The target is LolA from Cytophagales, a carrier protein that ferries lipoproteins to the bacterial outer membrane. Its binding site is a broad β-sheet surface of aromatic, aliphatic and polar side chains, bordered by loops and short helical segments.

Target sequence: MKKYLALLALSVSLTSVATAQQDPKAGKILDQMSAKYQAMKAFKATFTQTLENDAAKVKENISGDITVSGQRFRLKISGQEVINNGQTMWTYMKAENEVNISDYEPEDQEISPSQIYTLYKKGYKYAYVQEAKEGGEMVDVIELSPEDRNNPVYKVRLKVGKTDKAVKSWQMFKKNGNRYTYKISKFQPNVPVDATTFNFDKTKYKGVKVIDLR

The starting design is a 71-residue minibinder: EKEVELDIDELPLFVQFIIFFFMYFMAPSDDSDDGIYRMILPFIKDGKRYRAIAEFDSKKNLLDLEIIEEN

Co-folded model of the target and the binder:
């Protein structure tokens, strides 16, 4: 009696896994990419973001950089700095010389960064599209589609270096016709970080106005 | 202070970036899906001060976006 219940429970689990079929070629590339980034303790990336909508005749560009270590980050974009140390978030607006302080509210979970390189692991279908040449190097083009049909982003297009398995760019396609393209222009694995990297030190910002939103 | 009606696509691009960054990179992908994550992001648009209050879940749904114009 008990061994039949154990066998039944096991076969139900295996049946559930067997129904989650995905493109094996894309899956292998995504696994290699994911393993590359999971091995890093910290990194810094310089990036550009382009928003395009042909029907609305919109094209906007911004650039920035981000330093990441675990849940902690320092983002510099459009004359602002957003700093998170795992508990507190600072938003510094340079033109106003003003910092806003808020709580970073992760409940009781450890937030590992859910990088673009792990998006495919849950809630997305993925497929290999083609190889292509981008900036003089060969990339694999992979498309991800959310299983939730209510998601306003209906497709993510990922370009992964064929040799180095690094994310070179990704695009997010929204149902309203907006396309967001993110390109990594410089990537620095394992950059040195210390306690000051992810904190706002107001003694280094003369005359800063502090607004505490907590 | 007053709430204004602005869609996420009407926010400055860096605000959109930060909201998407939190949704796709900082929130855990948890099977329980009980988590609701909230962020407050100040910004300036056309010389006026605002706060964006965004709520999202672990499944990358933006559940609520409230824009408050500050005095």
């Amino acid at each position: 009696m008990k061994k039949y219940l154990a066998l039944l429970a096991l076969s139900v689990s295996l049946t559930s896994v067997a129904t989650a079929q995905q493109d094996p070629k894309a899956g292998k590339i995504l696994d290699q990419m994911s393993a590359k980034y999971q091995a890093m303790k910290a990194f810094k990336a310089t990036f550009t973001q382009t928003l395009e909508n042909d029907a609305a005749k919109v094209k906007e560009n911004i650039s920035g950089d981000i330093t990441v270590s675990g849940q902690r980050f320092r983002l510099k974009i459009s004359g602002q700095e957003v700093i998170n140390n795992g508990q507190t978030m600072w938003t510094y607006m340079k033109a106003e010389n003003e910092v806003n302080i808020s709580d970073y509210e992760p409940e009781d979970q450890e937030i590992s960064p859910s990088q673009i390189y792990t998006l495919y692991k849950k809630g997305y279908k993925y497929a290999y599209v083609q190889e292509a040449k981008e900036g003089g190097e060969m990339v694999d083009v992979i498309e991800l589609s959310p299983e939730d049909r209510n998601n306003p982003v209906y497709k993510v297009r990922l370009k992964v270096g064929k040799t180095d398995k690094a994310v070179k760019s990704w695009q997010m396609f929204k149902k309203n016709g907006n396309r967001y393209t993110y390109k990594i222009s410089k990537f620095q694995p394992n950059v040195p970080v210390d306690a000051t990297t992810f904190n706002f030190d107001k003694t280094k910002y003369k005359g800063v106005k502090v607004i505490d939103l907590r | 202070e007053k709430e204004v009606e602005l869609d996420i696509d009407e926010l400055p691009l860096f605000v959109q970036f930060i909201i998407f960054f939190f949704m796709y990179f900082m929130a855990p992908s948890d099977d329980s899906d009980d988590g609701i994550y909230r962020m407050i992001l100040p910004f300036i648009k056309d010389g006026k001060r605002y706060r964006a209050i965004a709520e999202f879940d672990s499944k990358k749904n933006l559940l609520d976006l409230e824009i408050i114009e500050e005095n």

All structures and binding outcomes described here are computed, not measured.

At the start, the binder's first helix lays L13, F14, F17, I18, F21 and F22 against the sheet. A loop follows from position 26, and two binder strands add further contacts. Each round modifies the baseline, meaning the best design so far.

In the L13D/D30M/R51Q variant of round 1, the binder's predicted hold on the target is far weaker. Binder L13 lies among LolA's L51, E60, I62 and Y180, whereas positions 30 and 51 only graze the target. The variant cannot be placed reliably, but a negative charge beside E60 and hydrophobic neighbours is a plausible cause.

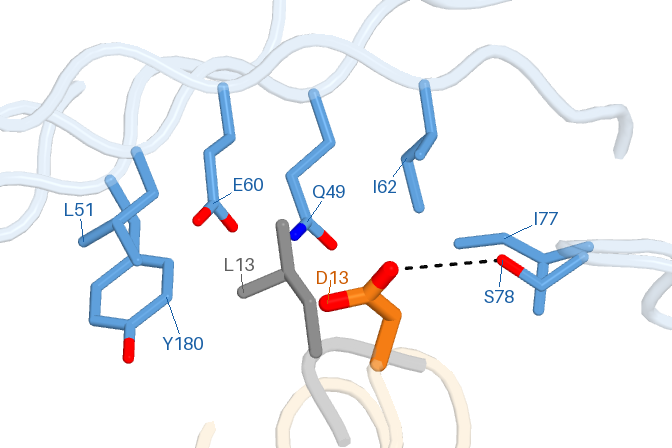
L13D near target L51, E60 and I62, with the old side chain gray, the new one orange and target residues blue. Here and below, any dashes link polar atoms that lie close in one sampled model; the text goes by what most predictions agree on, which may be fewer bonds.

Introduced in round 2, F25Y/K60S is a predicted improvement for binding and becomes the baseline. At the helix end, binder F25 rests on target Q115 and I116. Tyrosine instead meets V68 and hydrogen-bonds to the G70 backbone, a possible benefit of its hydroxyl. Position 60, on the binder's third strand, sheds faint contacts and may also contribute.

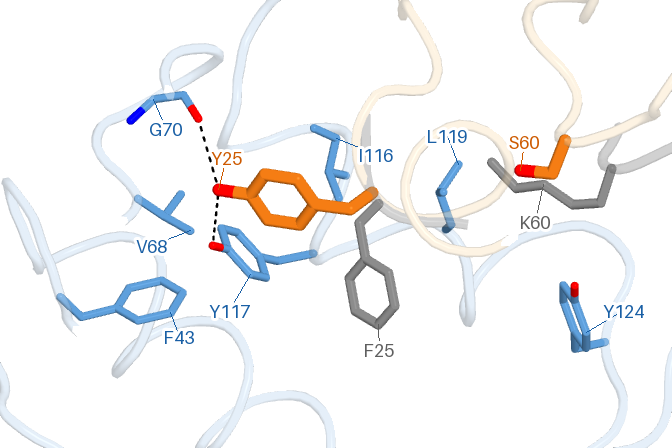
F25Y/K60S with target V68, G70, I116 and L119.

By the model's reckoning, round 3's Y25F/A27P variant is a far weaker binder than the baseline. Without its hydroxyl, residue 25 leaves target V68 and G70 for I116 and W170, while the loop proline meets I111 and S112. Binder F22 and M26 lose target M89 and Y104 respectively, suggesting a wider disturbance.

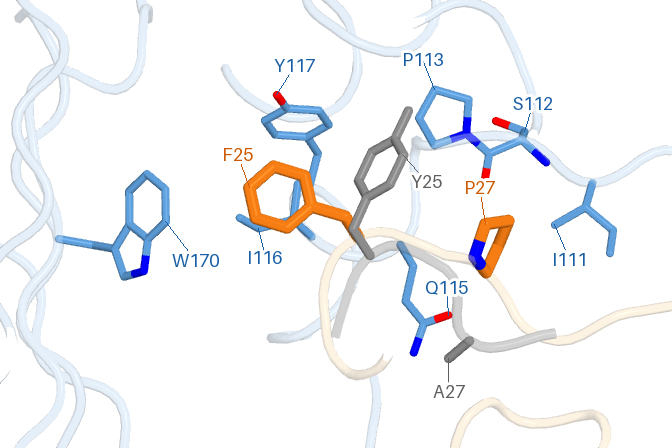
Y25F/A27P with target I111, S112, I116 and W170.

In the A27P/P28G variant of round 4, the modelled hold is much weaker. Neither loop position has a steady partner beforehand, and the new proline only brushes target Y104. Moving the proline may redirect the backbone, since the binder shifts and its Y25 leaves target V68.

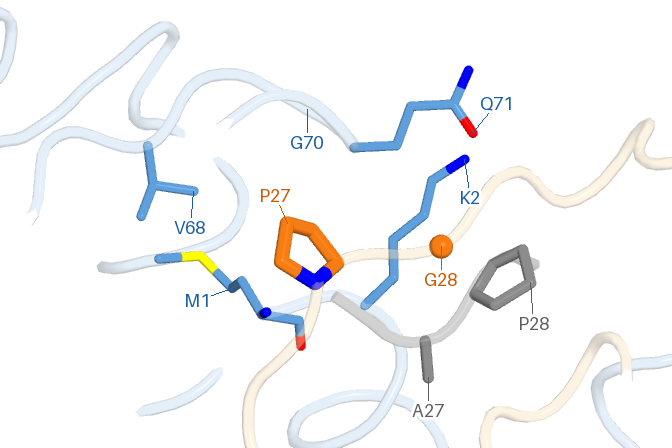
A27P/P28G near target V68, G70 and Q71, with the old binder laid onto the new pose.

In round 5, F22Q/Y25F/R51Y is a predicted setback for binding. Glutamine at helix position 22 hydrogen-bonds to target Y104 but gives up F73 and M89, and residue 25 again loses its bond to G70. Binder Y51, on the second strand, gains a hydrogen bond to target N100, apparently too little compensation.

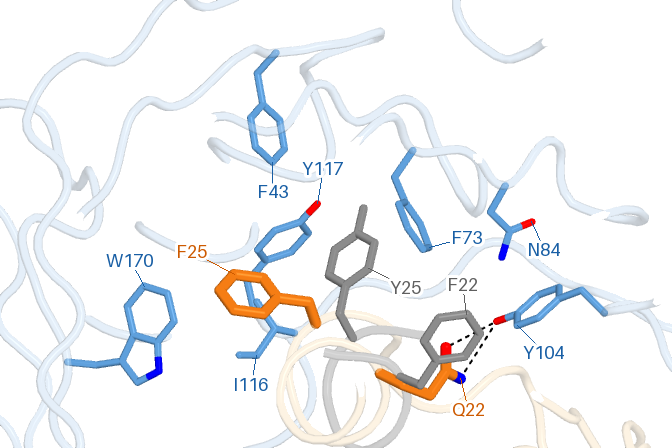
F22Q/Y25F with target F73, Y104, I116 and W170.

The model rates round 6's L13F/M26G variant a far weaker binder than the baseline. It finds no dependable bound arrangement. Phenylalanine may crowd the leucine's site, while glycine removes the loop side chain that lies against target Q71, F73 and Y104.

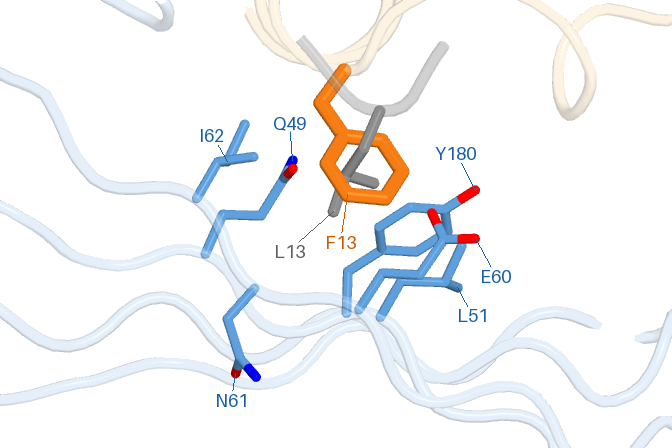
L13F with target L51, E60, I62 and Y180.

With L13F/F17A/A27I in round 7, the computed hold is far weaker. Binder F13 keeps the leucine's partners and I27 gains a backbone hydrogen bond to target S112. Alanine, however, cannot fill the space that binder F17 occupies among target F47, L75, I77 and Y182, and the binder shifts. That lost hydrophobic packing is a likely cause, though it is not tested alone.

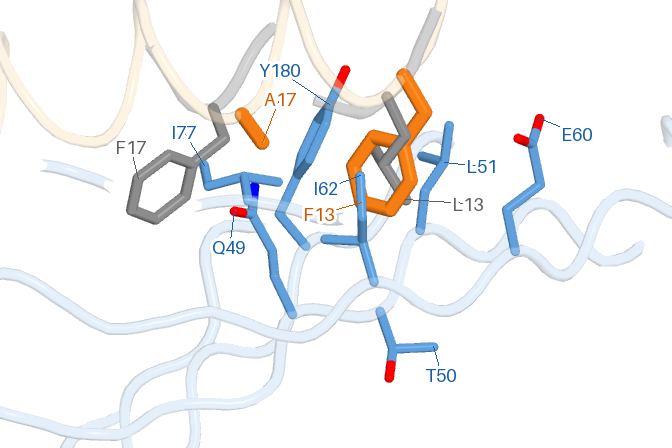
L13F/F17A with target Q49, L51, I62 and I77.

Introduced in round 8, F14L/Y24H/I44K is a large setback for predicted binding. The smaller residue 14 keeps target I77 and Q80 but loses S78. Binder H24 reaches target L119, and K44, on the first strand, forms a salt bridge with target E96. These contacts do not readily explain so large a loss.

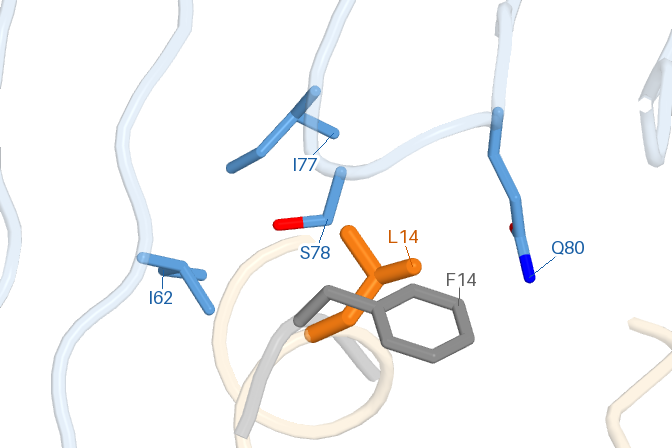
F14L with target I77, S78 and Q80.

By the model's reckoning, round 9's F14W/P28G/M39I variant binds more strongly than the baseline, and it is carried forward. Tryptophan keeps the phenylalanine's partners, reaches target T91 and hydrogen-bonds to Q80, so its larger ring with an NH group seems suited to this partly polar patch. Binder I39, on the first strand, adds target Y104 to M89, while position 28 still has no regular partner. The credit cannot be divided.

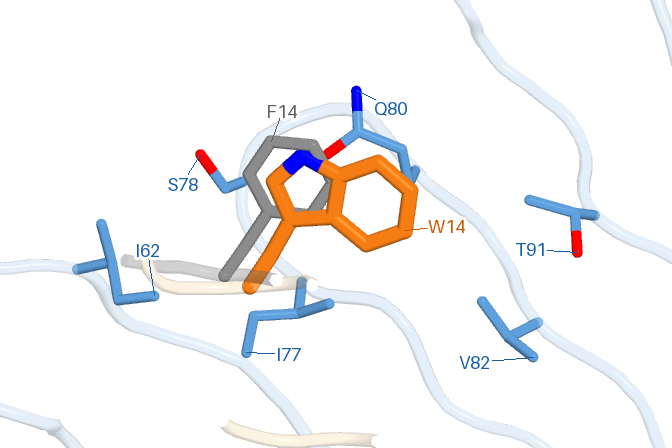
F14W with target I77, S78, Q80 and T91.

In the F22L/Y24W/D34S variant of round 10, the predicted hold is weaker. Leucine retains target F73 but loses M89 and Y104, perhaps for lack of reach, and the binder moves. Residue 24 trades target K3 and Y4 for L119, and loop position 34 stays out of steady contact.

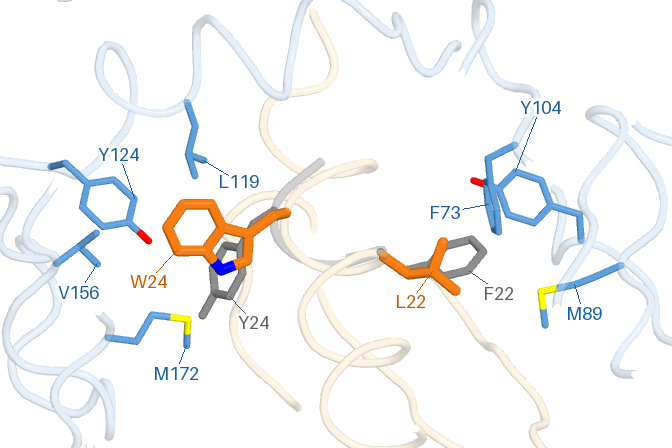
F22L/Y24W with target F73, M89, Y104 and L119.

In round 11, Y25F/R51Y is a neutral change for predicted binding, so the baseline stays. Residue 25 exchanges target V68 and P113 for W170 and backbone hydrogen bonds with S114 and Q115, possibly an even trade. Either side chain at binder position 51 rests on target L213.

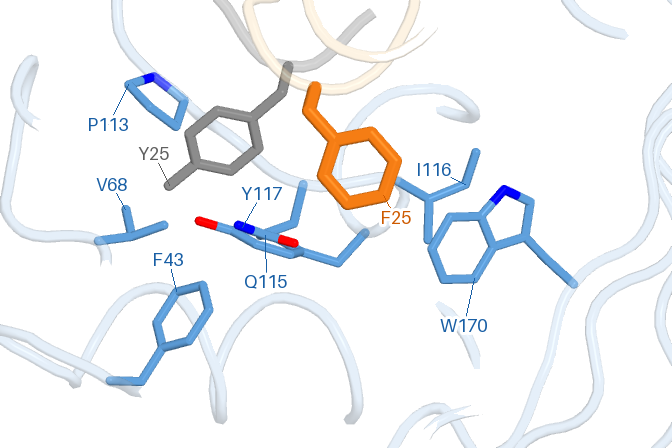
Y25F with target V68, P113, Q115 and W170.

The model finds round 12's W14Y/A27G variant about as good a binder as the baseline, which is retained. Although the binder shifts, tyrosine keeps target I77, S78 and Q80. It loses T91 and the hydrogen bond to Q80, suggesting that neither is essential. Residue 27 remains at the margin.

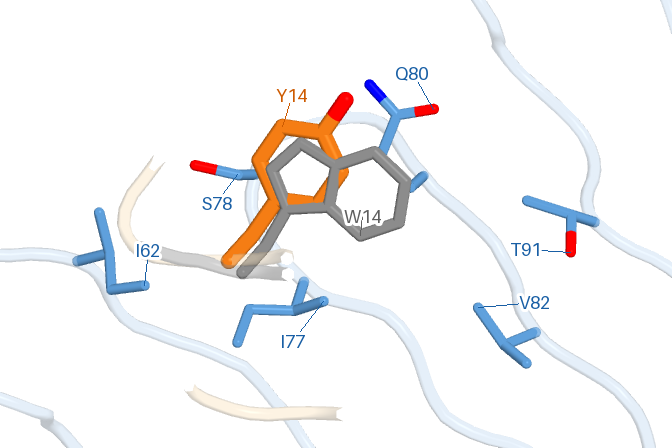
W14Y with target I77, S78, Q80 and T91.

With F21Y/I40T/S60N in round 13, the computed hold is essentially unchanged, and the changes are not kept. Tyrosine at helix position 21 covers target I66 and F73 as phenylalanine does, so its hydroxyl appears tolerated. Binder positions 40 and 60 have little or no contact before or after.

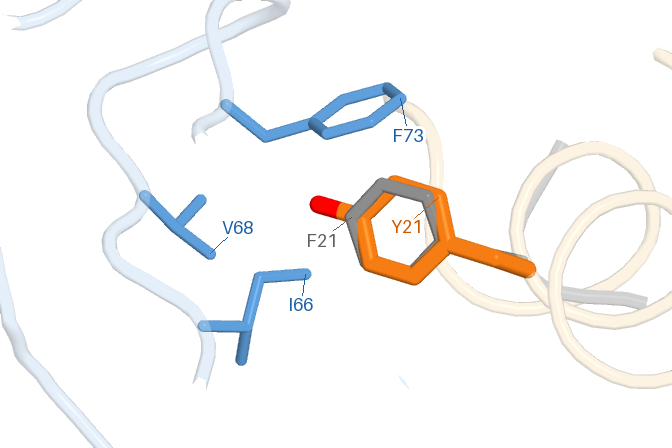
F21Y with target I66, V68 and F73.

Introduced in round 14, F21M/D57E/N61G is a predicted setback. Methionine keeps target F73 but swaps I66 for P113 as the binder repositions. Because binder strand positions 57 and 61 scarcely engage LolA, replacing a flat ring with a flexible chain is the likelier cause.

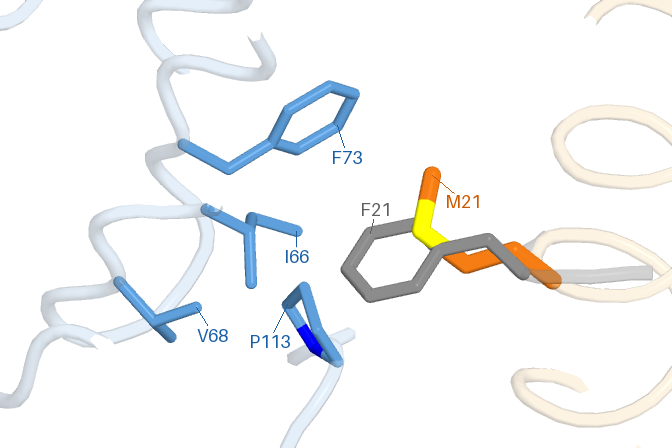
F21M with target I66, F73 and P113.

By the model's reckoning, round 15's Y25F/A27P variant binds about as well as the baseline, which stands. Residue 25 moves from target V68 and P113 to Y117, and proline settles on I111 and I116, where alanine made only light contact nearby. The same pair is very costly in round 3, so its effect appears to depend on the changes adopted since.

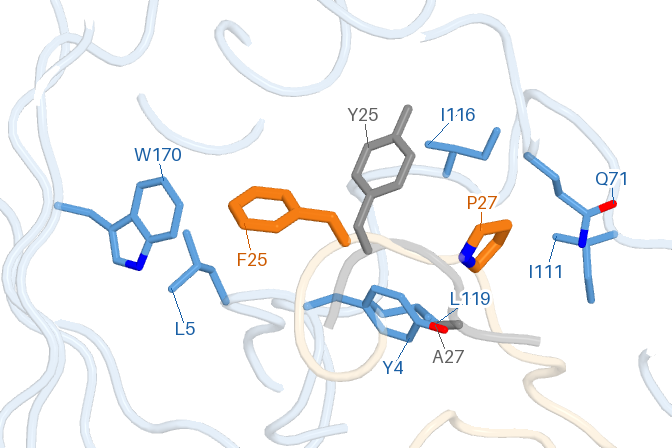
Y25F/A27P with target Q71, I111, I116 and W170.

In the F22Q/A27P/S60N variant of round 16, the predicted hold is stronger, giving a new baseline. Glutamine again trades target F73 and M89 for a hydrogen bond to Y104. Proline lies against target G70, Q71 and I111, and asparagine skims Q115. The binder resettles, bringing its F20 onto target W170 and Y182 and its F21 onto V68. Since F22Q and A27P also occur in losing variants, the gain probably reflects this combined fit.

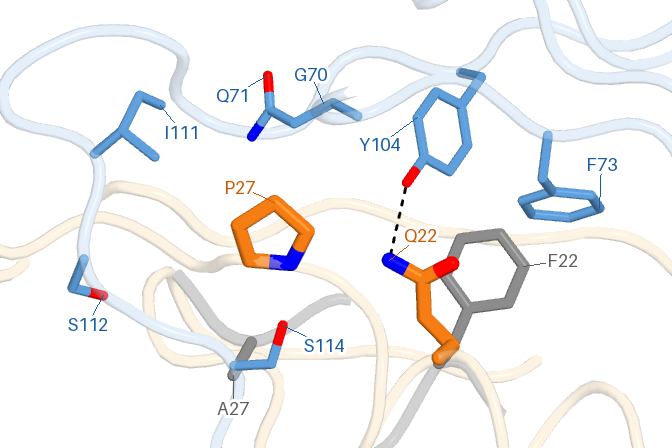
F22Q/A27P near target G70, Q71, Y104 and I111, with the old binder laid onto the new pose.

In round 17, F20R/P42N is a large setback for modelled binding. Arginine loses target W170 and Y182 and brings a positive charge near K174. On the binder's first strand, asparagine hydrogen-bonds to target N100 but gives up the proline's contacts with T91 and M93. Repulsion and lost packing may both count.

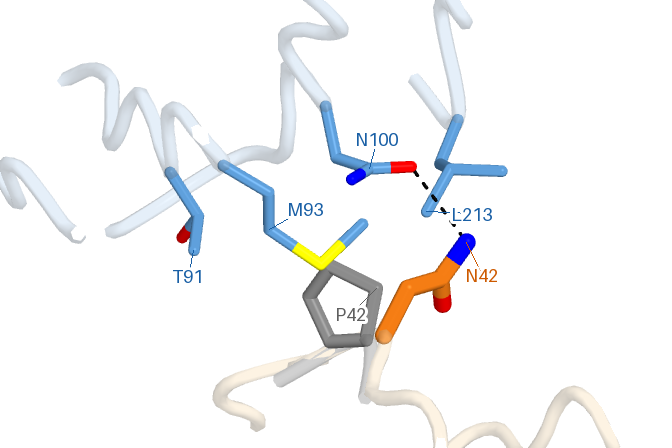
P42N with target T91, M93 and N100.

The model rates round 18's L13K/F21M/Q22E variant a far weaker binder than the baseline. Lysine forms a salt bridge with target E60 but loses Q49 and Y180, methionine exchanges V68 for F73, and glutamate preserves the bond to Y104. The cost may lie in burying new charges, in losing the ring at position 21, or in both.

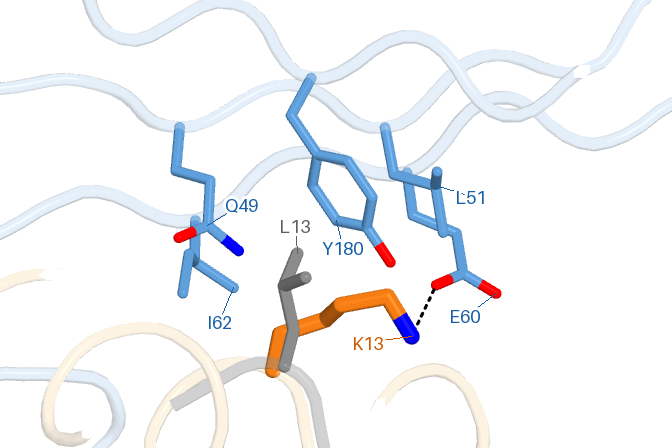
L13K with target L51, E60, I62 and Y180.

The best design overall comes from round 16. It carries F14W/F22Q/F25Y/A27P/P28G/M39I/K60N and is predicted to bind far better than the start, with a confidently modelled interface.

Final sequence: EKEVELDIDELPLWVQFIIFFQMYYMPGSDDSDDGIYRIILPFIKDGKRYRAIAEFDSKNNLLDLEIIEEN

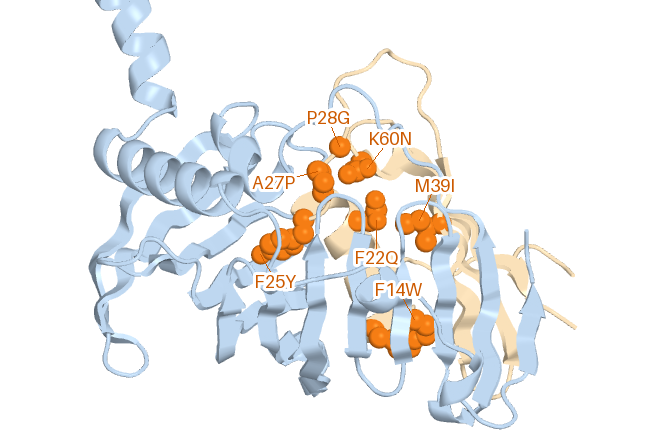
The final complex, with the target pale blue, the binder pale orange and side chains that differ from the start as orange spheres.

Against LolA, the predictions favor a helix that presents large hydrophobic side chains to the sheet, although no change is tested alone. On the binder, this means leucine at 13, an aromatic residue such as tryptophan or tyrosine at 14, phenylalanine at 17 and 20, and phenylalanine or tyrosine at 21. Around this core, the best design keeps salt bridges from binder D9 to target K174 and from binder R49 to target E98, and its I39 and P42 add nonpolar contacts from the first strand.

At the helix end and in the following loop, the preferences depend on context. Glutamine at 22, tyrosine at 25, proline at 27 and glycine at 28 are favored together in the final design, but are not gains that transfer to every baseline. The predictions argue against charge at 13 or 20, and against shrinking the rings at 14, 17 or 21 to non-aromatic side chains. They also suggest that a new salt bridge or hydrogen bond seldom repays lost packing in the core.